The target is a bacterial plasmid stabilization system protein.

Target sequence: MKWSHTRRSRRDYDTAPSTVQAAFEKQLQLLLKDPHHPSLRTKKYQGADNIWQARVNRDWRFYFLIEANVYTILAIIPHPK

Starting antibody Fv, numbered sequentially along each chain: VH: QVQLQESGAEVMKPGASVKISCKATGYTYTWDTAEWVKQRPGHGLEWIGEIIVSFGITYYNEKFKGKATFTADTSSNTAYMQLSSLTSEDSAVYYCARLIRDFQYWGQGTTLTVSS VL: DIELTQSPATLSVTPGDSVSLSCRASQSIDDYLHWYQQKSHESPRLLIKYASTLVSGIPSRFSGSGSGTDFTLSINSVETEDFGMYFCQQDLILPLTFGGGTKLEIK

Predicted structure:
Amino acid sequence: MKWSHTRRSRRDYDTAPSTVQAAFEKQLQLLLKDPHHPSLRTKKYQGADNIWQARVNRDWRFYFLIEANVYTILAIIPHPK
Amino acid sequence: QVQLQESGAEVMKPGASVKISCKATGYTYTWDTAEWVKQRPGHGLEWIGEIIVSFGITYYNEKFKGKATFTADTSSNTAYMQLSSLTSEDSAVYYCARLIRDFQYWGQGTTLTVSS
Amino acid sequence: DIELTQSPATLSVTPGDSVSLSCRASQSIDDYLHWYQQKSHESPRLLIKYASTLVSGIPSRFSGSGSGTDFTLSINSVETEDFGMYFCQQDLILPLTFGGGTKLEIK
Repeated sequence: MKWSHTRRSRRDYDTAPSTVQAAFEKQLQLLLKDPHHPSLRTKKYQGADNIWQARVNRDWRFYFLIEANVYTILAIIPHPK
Repeated sequence: QVQLQESGAEVMKPGASVKISCKATGYTYTWDTAEWVKQRPGHGLEWIGEIIVSFGITYYNEKFKGKATFTADTSSNTAYMQLSSLTSEDSAVYYCARLIRDFQYWGQGTTLTVSS
Repeated sequence: DIELTQSPATLSVTPGDSVSLSCRASQSIDDYLHWYQQKSHESPRLLIKYASTLVSGIPSRFSGSGSGTDFTLSINSVETEDFGMYFCQQDLILPLTFGGGTKLEIK
């Protein structure tokens, strides 16, 4: 699998705290290797858009699309309450 | 081909409210960020705020808090902006722009005229 | 708020001239600077993203450079269709902000 940022997720990453940046990088490597890894807590986000959610850390999530062989990162944001 | 269609021009009286729509077609994803921009002669382009359409998560420019309210309908792929308590200062062209993955698309603009 | 200062306010040129438009940010925005063209009675059109990346479908006579606080949009050999307004915009720090614009007009 390959991956890419969107304009939104690139901004999210670059403005996130350094601890969140490091956690996202680790979780992204896990996603590329094993999308079912328990640490990711990967699940389908609501709707018919094929949008997926995975865990960055306790307080942060990232969202992505799966298309062919590419994970497209949509956002990296604090978990809505 | 992605196209954004805004609602048509509006003539409103002071004190009224208006709801401007921004519908995306030719696009099968509902994940995007809708940006709202105000343009007046002499004031350039002003960012009003944004909504992450699939989540309903909103961010407002402080200048427009209390003036603008964003909503979205993911089933119709339509973002909305409501402007309340209209004054002549609200007379402008309002653009929606949709940031869809790595591409940006603009609506045709909605001209709002507020006059007594 | 990040202020974007565009200069000059107006450029009067003849088709075939090469021009440079300046955008200066009040603080570093890394490469989060984008350039738009707006012709009369039209919506803005994205030309350059991330300071220097040409958007697909935009003519190669457009180019961008800079990072941090100082950015330049260049048009090599202006064509008649290029006349109009040019805006820079930053999206690193909310609120998103636009420059005041540079008008490119026929001499």

All structures and binding effects here are computed and would need experiments to confirm them.

## Variant 1

VL D91N replaces a CDR-L3 aspartate that forms a salt bridge with target Arg7. The substitution seems to diminish predicted affinity, so the starting design remains the template. The variant has no reliable pose, but the amide probably cannot make up for the lost charge in this setting.

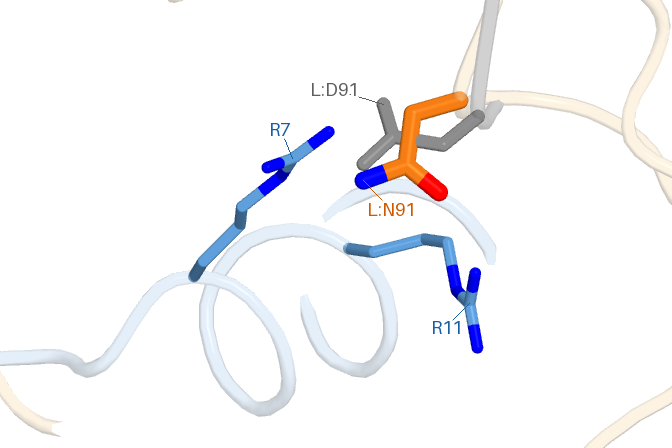
VL D91N is overlaid on the template's pose by target Arg7 and Arg11, with the old side chain gray, the new one orange and target residues blue. Only one of the repeated predictions is pictured each time, with dashes for its possible hydrogen bonds; the text goes by what most predictions agree on, which may be fewer bonds.

## Variant 2

VH F55L, R101K and D102N come together. In CDR-H2, Phe55 rests against target Tyr45, Tyr63 and Ile77. In CDR-H3, Arg101 contacts target Thr6 and pairs with Glu67, while Asp102 grazes Thr6 and Arg7.

The set is likely an improvement and becomes the template. VH Leu55 keeps the tyrosine contacts, Lys101 keeps the salt bridge, and Asn102 remains peripheral. VL Asp91 adds a salt bridge to target Arg11, while VL Gln89 loses its hydrogen bond to Arg7. No single substitution can be credited.

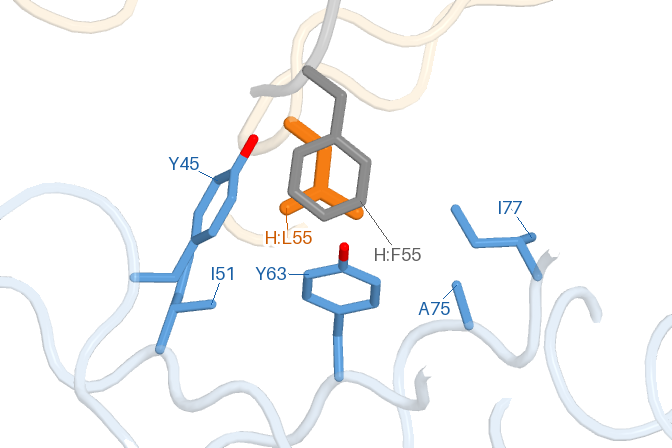
VH F55L is shown with target Tyr45, Tyr63 and Ile77.

## Variant 3

VH L55F restores phenylalanine beside the target's tyrosines, and VH L99S replaces a CDR-H3 leucine lying against target Arg7. In silico, affinity declines relative to the template, which stays. The pose is uncertain. Since the starting design accommodates VH Phe55, lost packing at position 99 is a plausible but unisolated cause.

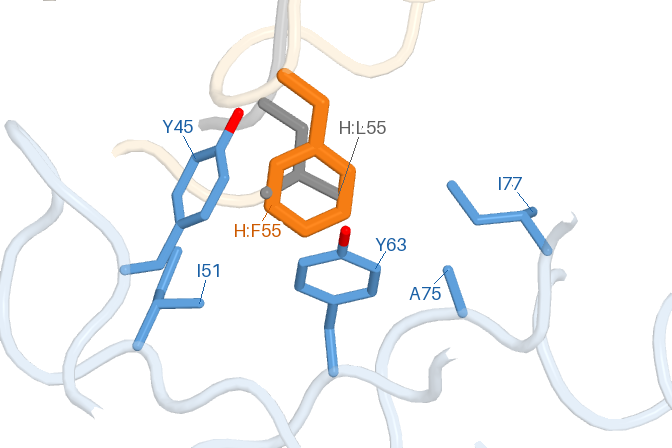
VH L55F is shown with target Tyr45, Tyr63 and Ile77.

## Variant 4

VH L55M alone changes the leucine touching target Tyr45 and Tyr63. Should it be made, recognition is predicted to continue essentially unaltered, and the template keeps leucine. Methionine reaches the same rings, suggesting that either hydrophobic side chain fills this space adequately.

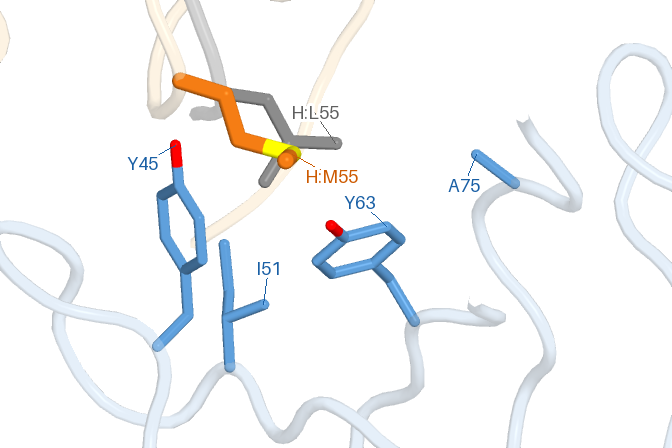
VH L55M is shown with target Tyr45 and Tyr63.

## Variant 5

VH Q104E alters a CDR-H3 glutamine that skims target Arg7, and VL D91S removes the aspartate pairing with Arg7 and Arg11. The pair seems to weaken predicted binding and is dropped. No dependable pose emerges. Serine cannot form those salt bridges, and the peripheral glutamate may not compensate.

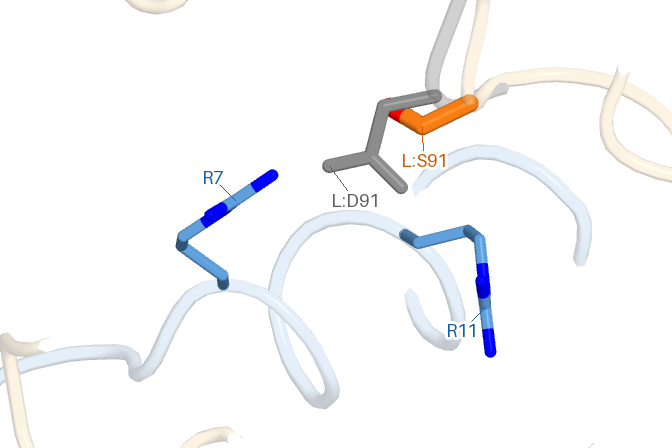
VL D91S is shown with target Arg7 and Arg11.

## Variant 6

VH Y29F removes the hydroxyl from a CDR-H1 tyrosine that now only brushes target Glu67. VH S54D puts a charge on a CDR-H2 residue lightly touching target Tyr45, Gln46 and Ile51. This is likely a major setback, and the template stands. The pose is unresolved; a carboxylate beside nonpolar Ile51 could be costly, but either substitution may be responsible.

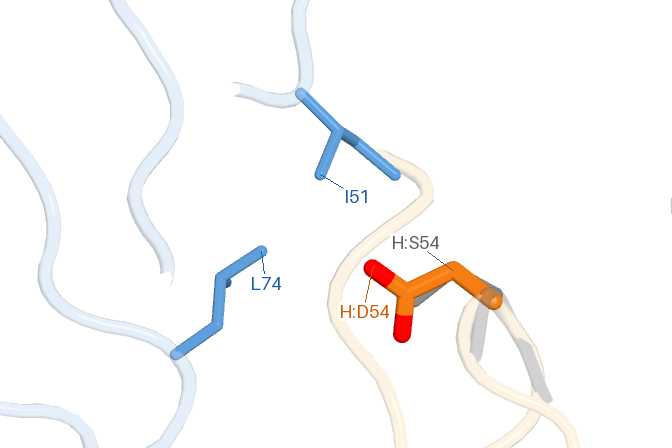
VH S54D is overlaid on the template's pose by target Ile51 and Leu74.

## Variant 7

VH Y29F is paired with VL L94I, at a CDR-L3 leucine on the fringe of target Arg11. In silico, affinity falls far below the template's, and neither is kept. No reliable pose results, and the slight original contacts do not explain the loss.

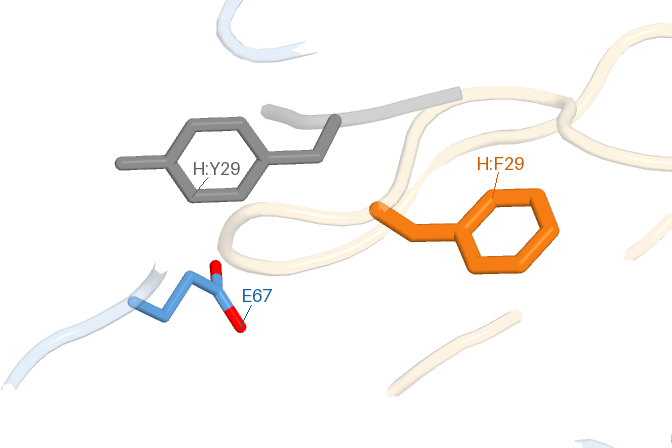
VH Y29F is overlaid on the template's pose by target Glu67.

## Variant 8

VH I52R, VH L99G and VL L94R replace residues that respectively lie against target Arg8, lie against Arg7 and graze Arg11. Should these be made, recognition is expected to deteriorate sharply, so the template is retained. The complex cannot be modelled with confidence. Arginines facing an arginine-rich helix would probably be repelled, and glycine offers no side chain for packing.

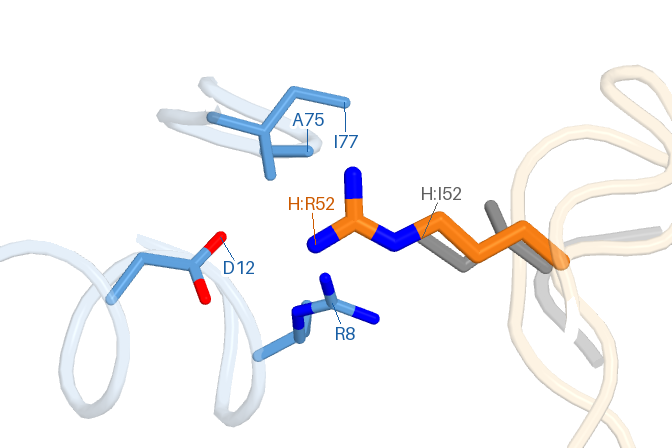
VH I52R is overlaid on the template's pose by target Arg8, Asp12, Ala75 and Ile77.

## Variant 9

VL L94E alone changes the leucine at the edge of target Arg11. It seems to enhance predicted affinity and enters the template. The glutamate forms salt bridges with target Arg8 and Arg11, so charge complementarity is the likely reason. Elsewhere, VH Trp31 trades target Ile51 for Thr6 and Thr72, the VH Leu55 backbone hydrogen-bonds to Tyr45, and VL Tyr50 loses its packing against Arg7.

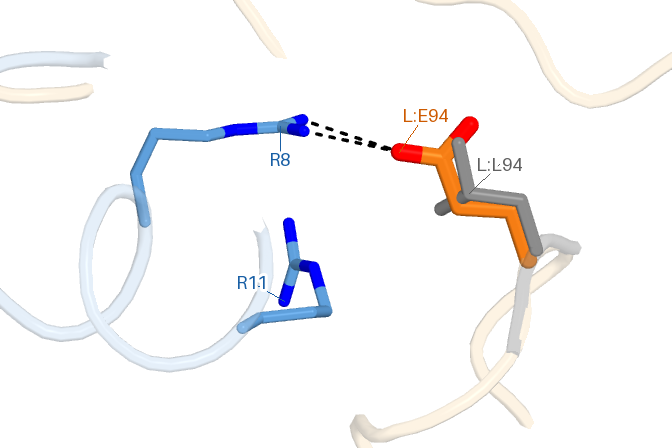
VL L94E is shown with target Arg8 and Arg11.

## Variant 10

VH S54N, L55F and Y59R all fall in CDR-H2. Ser54 skims target Ile51 and Leu74, Leu55 contacts Tyr45, Tyr63 and Leu74, and Tyr59 lies against Arg8.

The combination is likely a large setback and is discarded. The pose shifts, with VH Asn54 meeting target Tyr45 and VH Phe55 reaching Ile77. VH Arg59 pairs with target Asp12 but sits close to Arg8 and Arg11, where repulsion may outweigh the gains.

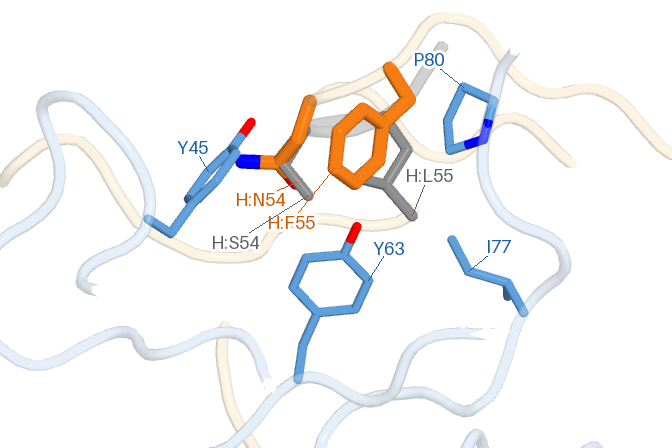
VH L55F and S54N are shown with target Tyr45, Tyr63 and Ile77, the old binder overlaid on the new pose.

## Variant 11

VH I52F enlarges the residue against target Arg8, and VL D91E lengthens the acid pairing with Arg7 and Arg11. In silico, affinity drops steeply, leaving the template unchanged. The packing and salt bridges survive, but backbone hydrogen bonds from VL 91 to target Arg11 and from VH Leu55 to Tyr45 disappear. Extra bulk at either site may disturb the fit.

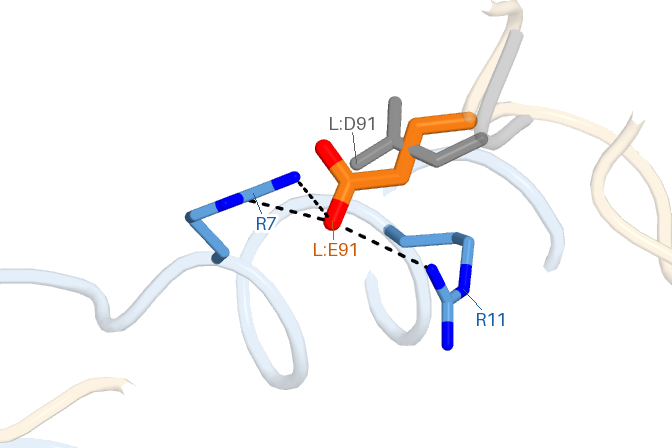
VL D91E is shown with target Arg7 and Arg11.

## Variant 12

VH Y29F is now made alone, at the tyrosine brushing target Glu67. Should its hydroxyl go, recognition is predicted to deteriorate severely, so tyrosine stays. The variant has no trustworthy pose. This substitution could account for variants 6 and 7 as well. The hydroxyl may matter, as VH Tyr29 hydrogen-bonds to target Glu67 in the starting design, but its faint present contact does not explain so large an effect.

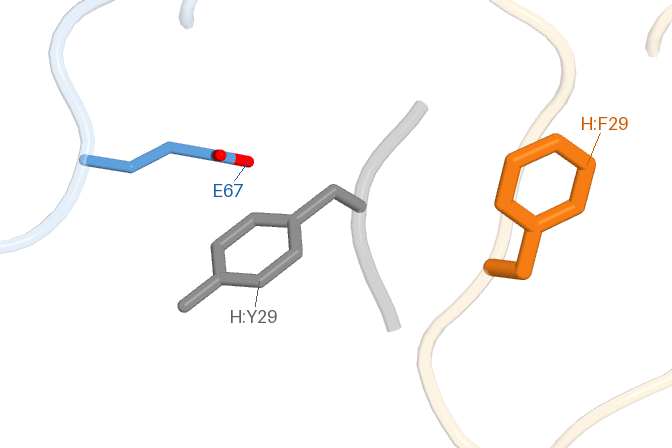
VH Y29F is overlaid on the template's pose by target Glu67.

## Variant 13

VH S54I replaces the serine near target Ile51 and Leu74, while VH L55V and L99A shorten the leucines at the tyrosine patch and Arg7. Together they seem to diminish predicted affinity and are not kept. VH Ile54 packs against target Ile51 and VH Glu35 pairs with Arg7, but VH Val55 loses Tyr63 and Leu74, and VH Ala99 has no stable contact. The shorter side chains probably underfill the interface.

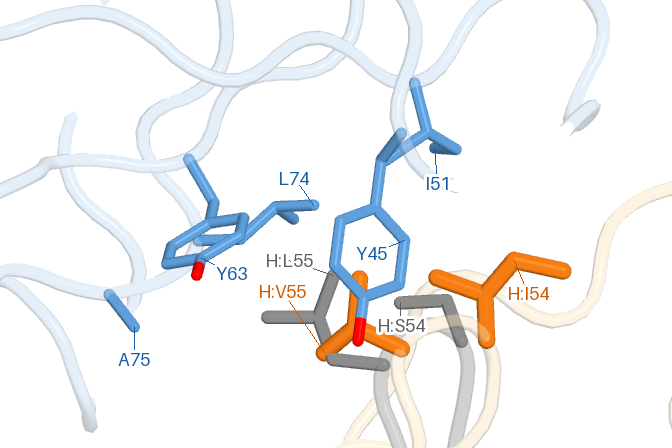
VH L55V and S54I are shown with target Tyr45, Ile51, Tyr63 and Leu74.

## Variant 14

VH I52L reshapes the residue against target Arg8, and VH F103D changes a CDR-H3 residue with no persistent target contact. The pair is likely an improvement and joins the template. VH Leu52 still contacts target Arg8, and VH Asp103 stays clear of the target. The contacts do not explain the gain, though added negative charge may suit this basic surface.

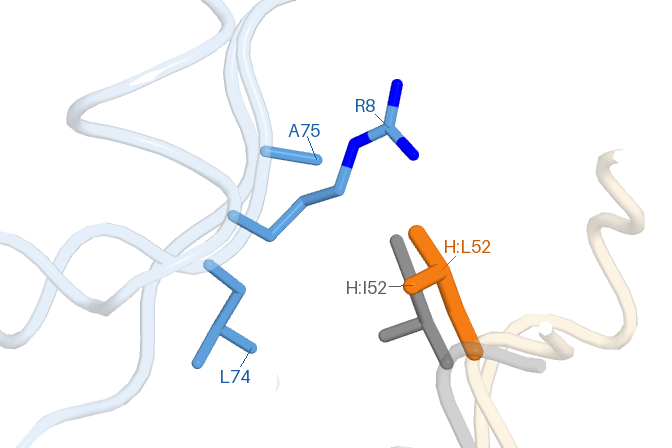
VH I52L is shown with target Arg8, Leu74 and Ala75.

## Variant 15

VH V53I alters a CDR-H2 residue without steady target contact, and VH L99T replaces the leucine against target Arg7. In silico, affinity improves over the template, and both are carried forward. VH Ile53 stays out of contact and Thr99 only grazes target Arg7, while VL Leu92 gains packing against Thr15. A subtle repositioning may be responsible; evidently position 99 does not require leucine.

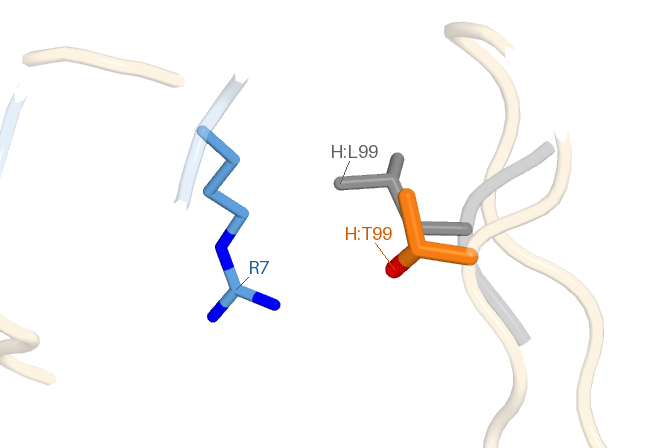
VH L99T is shown with target Arg7.

## Variant 16

VH I57P changes a CDR-H2 residue skimming target Ile77, and VL V55E a CDR-L2 residue with no stable contact. VL D91N again removes the charge pairing with target Arg7 and Arg11.

Should all three be made, recognition is expected to improve, and they form the new template. VH Pro57 and VL Glu55 add no contacts, and VL Asn91 hydrogen-bonds to target Arg11. VH Glu35 loses a salt bridge to Arg7, but VH Thr99 packs against that arginine and VH Lys101 makes a backbone-to-backbone hydrogen bond with it. The contrast with variant 1 suggests that the added acids or closer CDR-H3 contact make VL Asp91 dispensable.

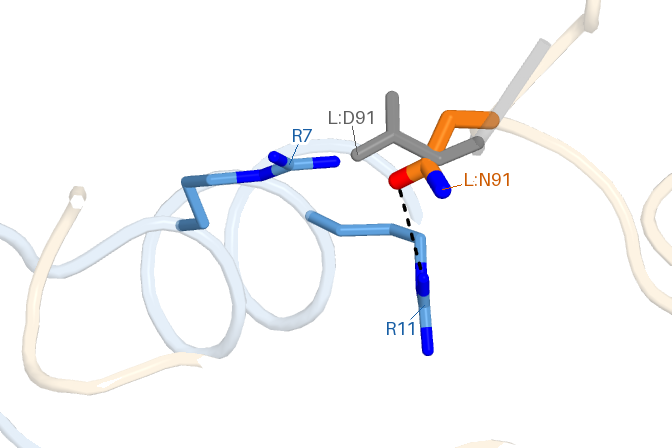
VL D91N is shown with target Arg7 and Arg11.

## Variant 17

VH T33N changes a CDR-H1 threonine grazing target Arg8, and VL Y50W enlarges the CDR-L2 ring against Arg7 and Arg10. They seem to diminish predicted affinity greatly, and the template holds. Both residues keep their contacts, but VH Lys101 loses its backbone bond to target Arg7 and its packing with Thr6 and Thr72. Added bulk may displace CDR-H3.

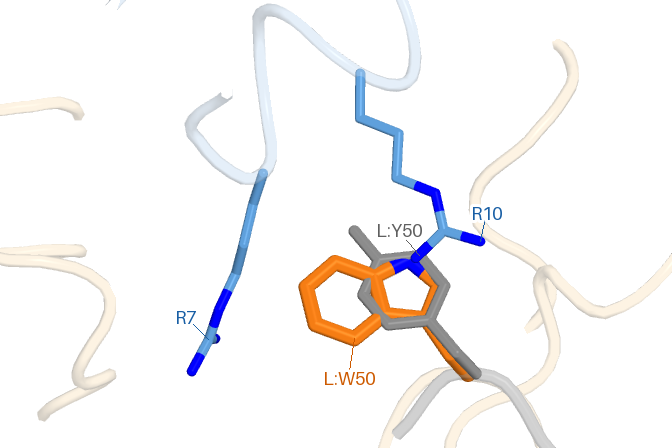
VL Y50W is shown with target Arg7 and Arg10.

## Variant 18

VH W31Y changes the CDR-H1 ring against target Thr6 and Leu74, VH L52N makes the residue against Arg8 polar, and VL D31K reverses the CDR-L1 charge paired with Arg10.

This is likely a severe setback and is not adopted. The pose shifts: VH Tyr31 contacts target Ile51 and Leu74, VH Asn52 and VL Lys31 disengage, and VH Glu50 loses its salt bridge to Arg11. Charge reversal and lost packing probably both contribute.

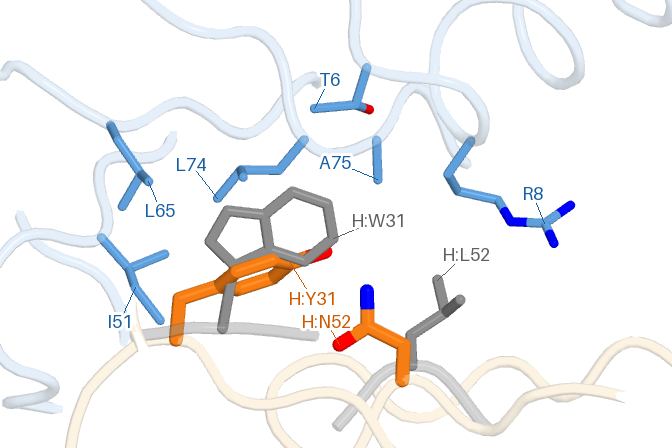
VH W31Y and L52N are shown with target Thr6, Arg8, Ile51 and Leu74.

## What the predictions favor

Variant 16 is the best design, with a confidently modelled interface and far better predicted binding than the start. It carries VH I52L, V53I, F55L, I57P, L99T, R101K, D102N and F103D, plus VL V55E, D91N and L94E.

Final sequence: VH: QVQLQESGAEVMKPGASVKISCKATGYTYTWDTAEWVKQRPGHGLEWIGEILISLGPTYYNEKFKGKATFTADTSSNTAYMQLSSLTSEDSAVYYCARTIKNDQYWGQGTTLTVSS VL: DIELTQSPATLSVTPGDSVSLSCRASQSIDDYLHWYQQKSHESPRLLIKYASTLESGIPSRFSGSGSGTDFTLSINSVETEDFGMYFCQQNLIEPLTFGGGTKLEIK

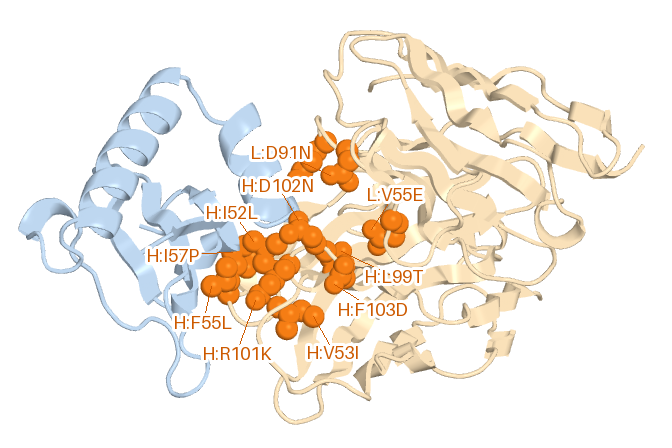
The final complex shows the target in pale blue, the binder in pale orange and side chains that differ from the start as orange spheres.

The predictions favor surrounding the target's helical arginines with acids and close packing. VH Glu50 pairs with Arg8 and Arg11, VL Asp31 with Arg10, and VL Glu94, the only gain isolated to one substitution, with Arg11. Aromatic VL Tyr32, VL Tyr50 and VH Tyr59, along with aliphatic VH Leu52, lie against these side chains. Target Arg7 takes polar partners in VH Thr99, VH Asn102 and VL His34. VL 91 can be neutral, but so far only in the later background.

Beside the helix, the models favor VH Trp31 against target Leu74, leucine or methionine at VH 55 against Tyr45 and Tyr63, and a positive charge at VH 101 for Glu67. They argue most directly against replacing VH Tyr29 with phenylalanine. Combined substitutions also caution against positive charges facing the arginines, larger side chains at VH 52, VL 50 or VL 91, and glycine, alanine or serine at VH 99.